The starting design is a 63-residue minibinder against a 2'-5' RNA ligase from Bacillota.

Target sequence: MPFAIVGYYDKYTDEKIKLLWKGMADIGVDDYLIRSDNNPHFKFAMYEDLDINNVQQELYSMTKTIKKLPVQFKSYSFYPNEKPFISIDLAVSHLILDIQDEIRKKCDKYAKLYDFNYFDQGIWKPDCQLTIEFEKEKLGKAIEYLSNTVLPFDGIVERIGIIEFPPAKQLFSYELI

Starting sequence: MRYMLLEIFVFFSNGTSFHFTVRENEPERFQEIHDLFLKIAKKNGLDIIIIIRVRFGDDDDER

Folding the sequences together gives this model.
């Protein structure tokens, strides 16, 4: 059963992302995220399985020493295949990379790892999903909608938590200092 | 088989930007998306910069 360790944003940042989710729904590209119980987030790590109690203890201890993190949302990304999806990329900083490295170091030993390398240092980038997979014929109107939005914009990561998925179920989170 | 990947970065004068990837053996898909960005720029009165980076894919298929 897959799990992810995620960063959650403050209320103002959440509202900005949810406006983009609503925009995708309003123009008929994808309405899954705005209708779901999902909160906007990005993934620090993804595991095939994990020991929830031990990982929860590690995150509890770790978050007592991590300050709320200013972030910048800088660009939209997609792969124009048969079923594209769109995300918004966060600017990569040394601090966000250090936090991600700490999460992997503390949590990997309590988990069953995937074979893929998407969350390895040097490869991983933080991104926030704006759609699930949609029909490629809708890509043009999605791009036109997004081209009229304001980038970059600032946000704050204020919590780290765990999601069990699919479907996304927020298990717990801890506020950063 | 080795694949050439094109990473495309599009910058509009209003500050929005996009990143996408296509395979080199999909020239019609690249042309379609490229023309779409040009059409959007013209329709909205935007200047546009397009940067293309070439990357190579997996060589395991060359064995």
């Amino acid at each position: 059963m897959p799990f992810a360790i995620v960063g959650y944003y403050d209320k103002y940042t959440d509202e900005k992302i949810k406006l983009l989710w609503k925009g995708m729904a309003d123009i008929g590209v994808d309405d899954y995220l705005i209708r779901s119980d999902n909160n906007p987030h990005f993934k620090f790590a993804m595991y095939e399985d994990l020991d929830i109690n031990n990982v929860q203890q590690e995150l509890y201890s770790m978050t007592k020493t991590i300050k709320k993190l200013p972030v910048q949302f800088k660009s939209y990304s997609f792969y124009p295949n048969e079923k594209p999806f769109i995300s918004i990329d966060l600017a990569v900083s040394h601090l966000i990379l250090d936090i991600q490295d700490e999460i992997r170091k503390k949590c990997d030993k309590y988990a069953k790892l995937y074979d893929f390398n998407y969350f390895d240092q040097g490869i991983w980038k933080p991104d926030c999903q704006l759609t699930i997979e949609f029909e490629k014929e809708k890509l043009g109107k999605a791009i036109e909608y997004l081209s009229n939005t304001v980038l970059p914009f600032d946000g704050i990561v204020e919590r780290i938590g765990i999601i069990e998925f699919p479907p996304a179920k927020q298990l717990f989170s801890y506020e950063l200092i | 088989m080795r694949y050439m990947l094109l990473e495309i970065f599009v910058f509009f004068s209003n500050g929005t930007s996009f990143h996408f990837t296509v395979r080199e053996n999909e020239p019609e898909r690249f042309q379609e998306i490229h023309d779409l960005f040009l059409k959007i720029a013209k329709k909205n009165g935007l200047d546009i910069i397009i940067i293309i980076r070439v990357r190579f894919g997996d060589d395991d298929d060359e064995r």

All structures and binding effects here are computed, and none is measured. The binder's second strand pairs with the target's strand at Tyr76 and Phe78, while its helix lies across target Phe78, Pro80, Gly140, Ile143 and Glu144. Each variant is made from, and compared with, the best design so far: the incumbent.

## Position 37

Problem: What does p.Phe37Leu do in the binder's helix?

Solution: The predicted effect is negative. Phenylalanine rests against target Phe78 and Ile143, whereas leucine only grazes Ile143, probably leaving this hydrophobic patch underfilled.

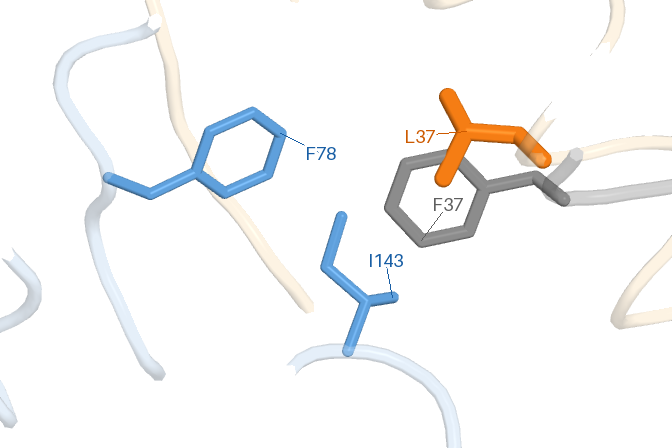
Binder p.Phe37Leu, with the old side chain gray, the new one orange, and target Phe78 and Ile143 blue. Dashes in these pictures mark polar contacts in a single prediction; a bond that most other predictions lack is treated as absent in the text.

## Position 21

Problem: How does p.Thr21Pro fare in the binder's second strand?

Solution: It brings a predicted gain and becomes the incumbent. Both residues contact target Tyr79, and binder Phe18 loses contact with target Phe78, so contacts do not explain the gain. Proline may favorably restrain the backbone.

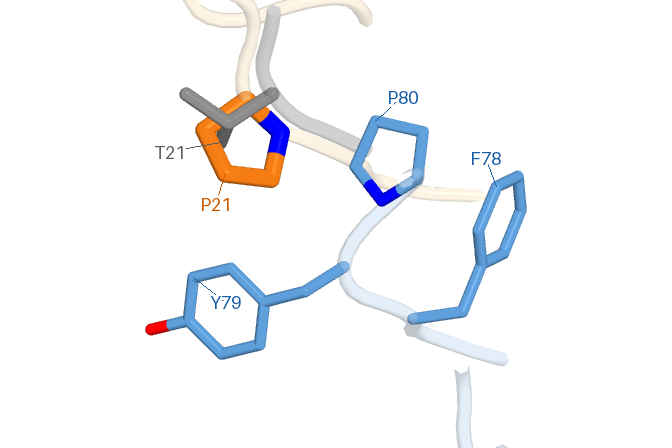
Binder p.Thr21Pro beside target Phe78, Tyr79 and Pro80.

## Position 19

Problem: What follows from p.His19Glu on that same strand?

Solution: A predicted loss. Backbone pairing with target Tyr76 and Phe78 persists, and glutamate adds salt bridges to target Lys74 and Lys125 and a hydrogen bond to Ser75. Repulsion from nearby target Asp89 may outweigh these additions.

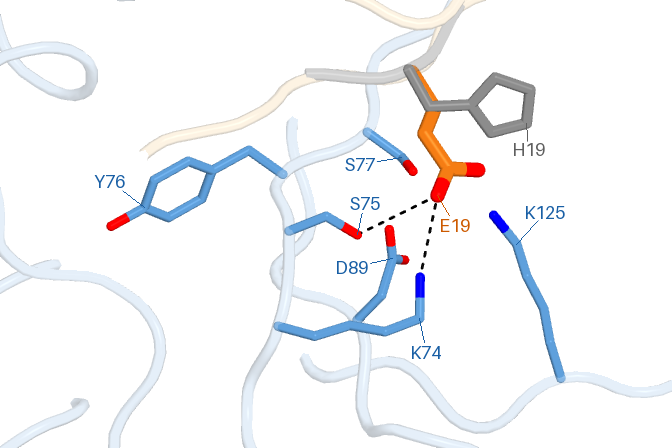
Binder p.His19Glu among target Lys74, Ser75, Asp89 and Lys125.

## Position 43

Problem: What happens with p.Lys43Asn, late in the binder's helix?

Solution: The predicted loss is large. Lysine lies against target Glu144 and forms a salt bridge, which short, neutral asparagine cannot. That pairing may anchor the helix, but the variant cannot be placed reliably, so its contacts are unknown.

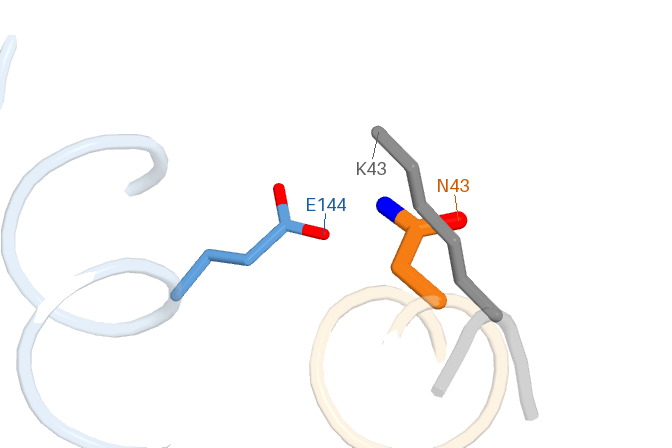
Binder p.Lys43Asn, overlaid on the earlier design's pose, with target Glu144.

## Position 20

Problem: What comes of exchanging rings with p.Phe20His in the second strand?

Solution: It is predicted to be severely damaging. Phenylalanine covers target Phe78 and Pro80, a nonpolar surface that plausibly suits polar histidine poorly. The variant's placement is too uncertain to assign contacts.

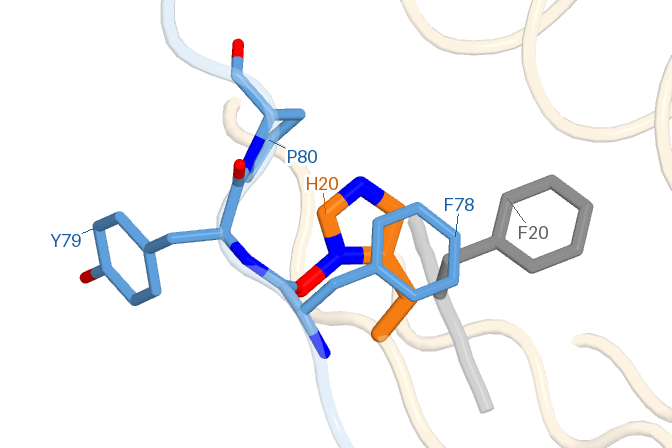
Binder p.Phe20His beside target Phe78, Tyr79 and Pro80.

## Position 62

Problem: What does p.Glu62Leu do in the binder's tail?

Solution: The predicted effect is positive, and the change is kept. Glutamate has no consistent partner, while leucine brushes target Tyr79. So light a touch explains little; removing charge from the acidic tail may contribute.

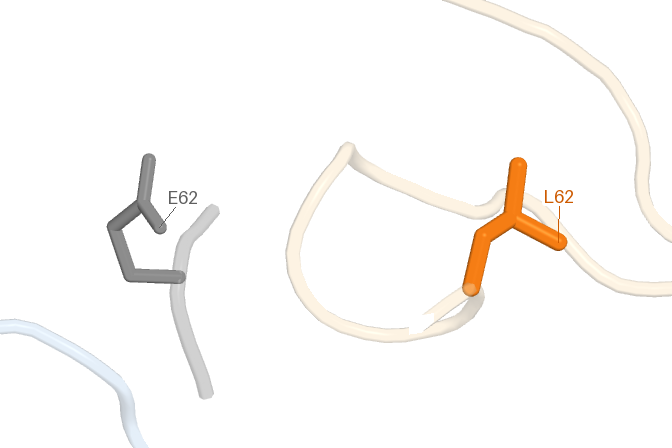
Binder p.Glu62Leu, with the old binder overlaid on the new pose.

## Positions 29 and 62

Problem: How does p.Arg29His + p.Leu62Gln, in helix and tail, compare?

Solution: The pair gives a predicted loss. Histidine keeps arginine's hydrogen bond to the target Pro80 backbone, but loses the packing against Pro80 and the salt bridge to target Glu82. Glutamine gives up the light touch on target Tyr79. Neither change can be blamed alone.

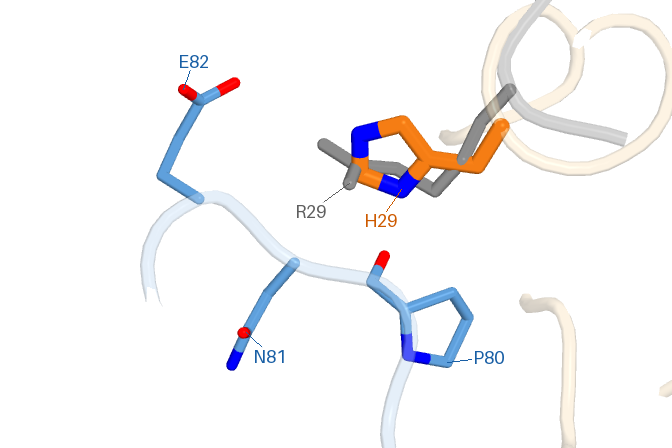
Binder p.Arg29His with target Pro80, Asn81 and Glu82.

## Position 33

Problem: What about p.Ile33His, within the binder's helix?

Solution: It is predicted to be damaging. Isoleucine spans target Phe78 and Pro80; histidine retains only Phe78. Binder Pro21 gains contact with target Pro80, and binder Arg63 a salt bridge to target Asp127, but these apparently cannot replace isoleucine's nonpolar fit.

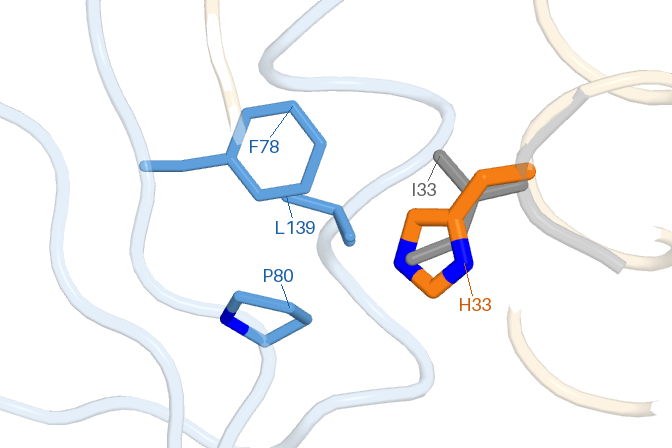
Binder p.Ile33His with target Phe78, Pro80 and Leu139.

## Methionine at position 19

Problem: How does the uncharged strand change p.His19Met fare?

Solution: Its predicted effect is negative. Methionine preserves the backbone pairing and adds contact with target Ser77. Charge repulsion cannot explain both replacements here, so histidine's shape or polarity may suit the site.

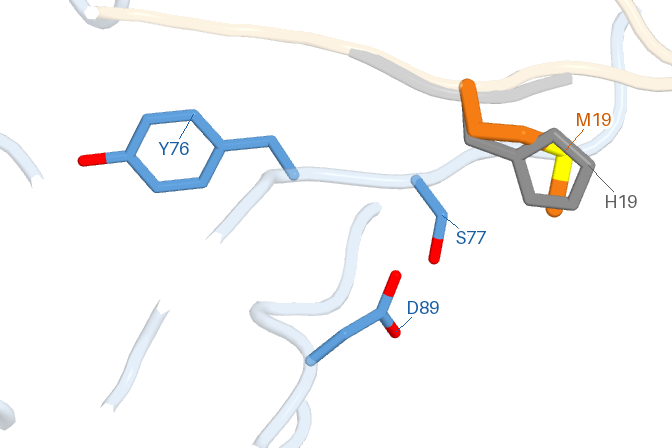
Binder p.His19Met with target Tyr76, Ser77 and Asp89.

## Positions 29 and 36

Problem: What results from p.Arg29Lys + p.Leu36Ile, both in the helix?

Solution: A predicted gain makes this the incumbent. Lysine keeps the hydrogen bond and packing at target Pro80, and isoleucine, like leucine, meets target Gly140. The salt bridge to target Glu82 disappears, as does binder Asn44's hydrogen bond to target Glu144. The contacts leave the gain unexplained, and neither change earns separate credit.

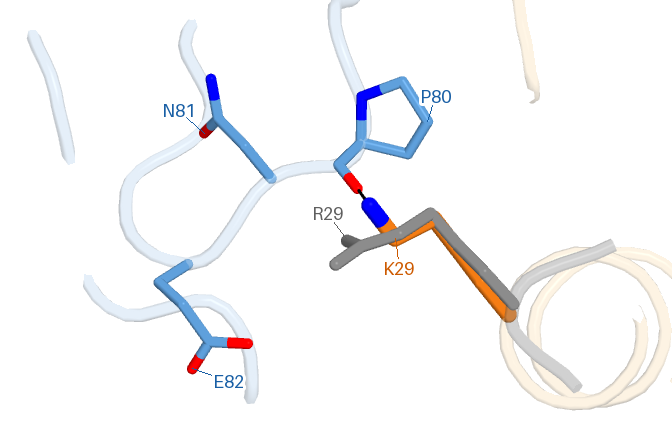
Binder p.Arg29Lys with target Pro80, Asn81 and Glu82.

## Position 46

Problem: What does the bulkier p.Leu46Trp do in the loop after the helix?

Solution: The predicted effect is neutral, so the incumbent stays. Unlike leucine, tryptophan reaches target Ser147 and Asn148, and binder Ile36 gains contact with target Ile143. Binder Asp60 loses its hydrogen bond to target Asn117, perhaps offsetting this.

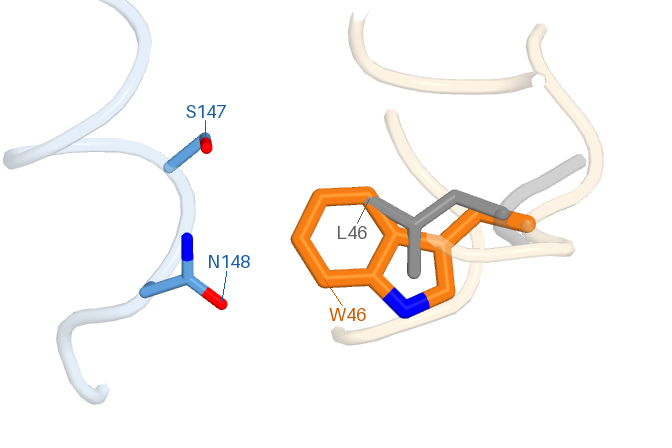
Binder p.Leu46Trp beside target Ser147 and Asn148.

## Position 25

Problem: And p.Asn25Ser, in the loop before the helix?

Solution: It is predicted to be tolerated, without gain, and is not kept. Neither small polar residue engages the target consistently, which probably explains the indifference.

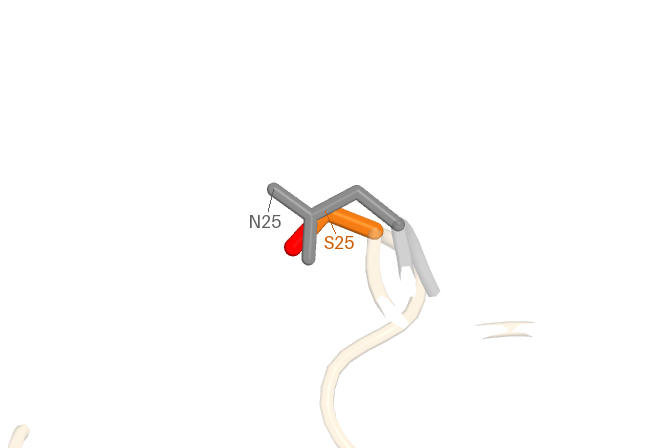
A close-up of binder p.Asn25Ser.

## Positions 16 and 60

Problem: How does p.Thr16Val + p.Asp60Ser, in strand and tail, perform?

Solution: Predicted binding is about level, and the incumbent stands. Valine keeps threonine's contact with target Ser147 and adds Tyr76. Aspartate touches target Phe116, Asn117 and Tyr118, with hydrogen bonds to the latter two; serine merely rests against Tyr118. The effects may cancel, or both be small.

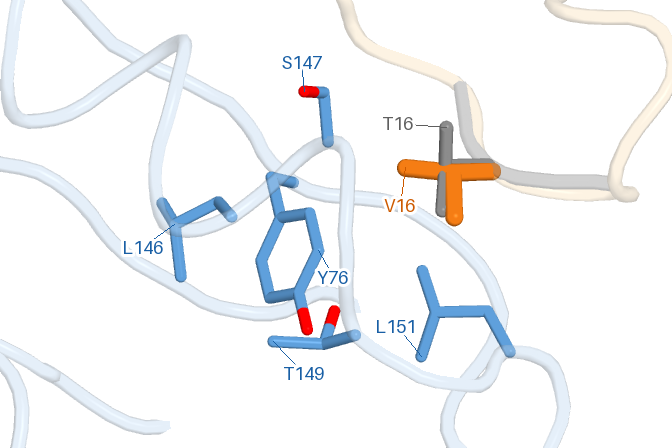
Binder p.Thr16Val with target Tyr76, Leu146 and Ser147.

## Positions 46 and 60

Problem: What happens when the loop changes p.Leu46Trp + p.Asp60Ser are combined?

Solution: The pair is predicted to be tolerated, but is no better and is not adopted. Tryptophan again reaches target Ser147 and Asn148, binder Ile36 gains target Ile143, and serine retains only target Tyr118. Binder Asp60's hydrogen bonds appear dispensable in these combinations.

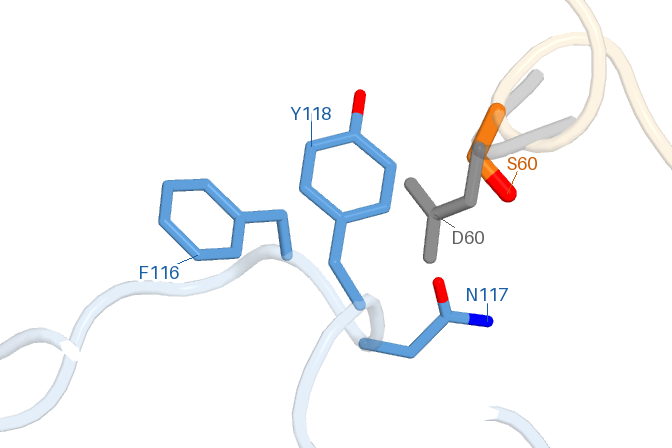
Binder p.Asp60Ser with target Phe116, Asn117 and Tyr118.

## Positions 19 and 38

Problem: What does p.His19Glu + p.Leu38Glu do in strand and helix?

Solution: The result is a predicted loss. Binder Glu19 keeps the backbone pairing and bridges to target Lys125, but again approaches target Asp89. Binder position 38 has no consistent target contact either way. The earlier loss with p.His19Glu alone implicates it, without clearing its partner.

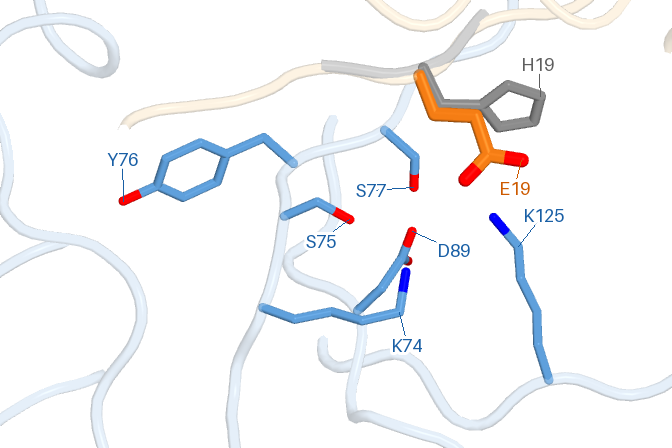
Binder p.His19Glu among target Lys74, Tyr76, Asp89 and Lys125.

## Leucine at position 37

Problem: How does the helix change p.Phe37Leu fare on the present incumbent?

Solution: Again the predicted effect is negative. Leucine loses target Phe78 and only skims Ile143. Binder Phe18 and Ile33 gain contacts with target Phe78 and Leu139, respectively, while binder Lys29 loses its packing against target Pro80 and binder Asp60 its hydrogen bond to target Asn117. The rearrangement apparently cannot replace the ring.

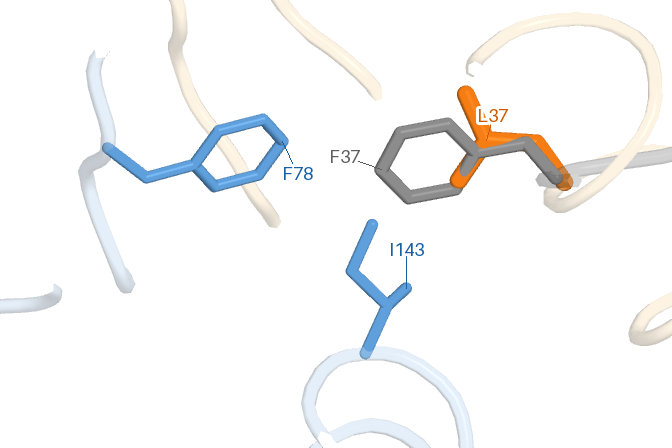
Binder p.Phe37Leu with target Phe78 and Ile143.

## What this target wants

The best design carries p.Thr21Pro + p.Arg29Lys + p.Leu36Ile + p.Glu62Leu, with a large predicted gain over the start and a confidently modelled interface.

Final sequence: MRYMLLEIFVFFSNGTSFHFPVRENEPEKFQEIHDIFLKIAKKNGLDIIIIIRVRFGDDDDLR

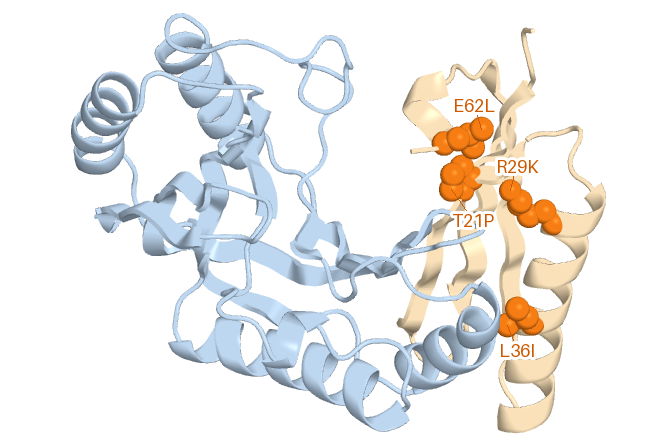
The final complex, with the target pale blue, the binder pale orange and side chains that differ from the start as orange spheres.

The predictions favor a strand that pairs through binder Ser17 and His19 with target Tyr76 and Phe78, beside nonpolar cover for target Phe78, Pro80 and Ile143. In the binder, that means phenylalanine at 20 and 37 and isoleucine at 33, supported by the untested Phe18 and Ile40. They also favor binder Lys43 opposite target Glu144, and histidine at 19, proline at 21 and leucine at 62. Binder Lys29 and Ile36 are supported only as a pair.

The predictions argue against putting histidine at binder positions 20 or 33, shrinking Phe37, replacing Lys43 with a short neutral residue, or exchanging His19 for glutamate or methionine. Extra peripheral contacts, such as those of binder Trp46, bring no predicted gain by themselves.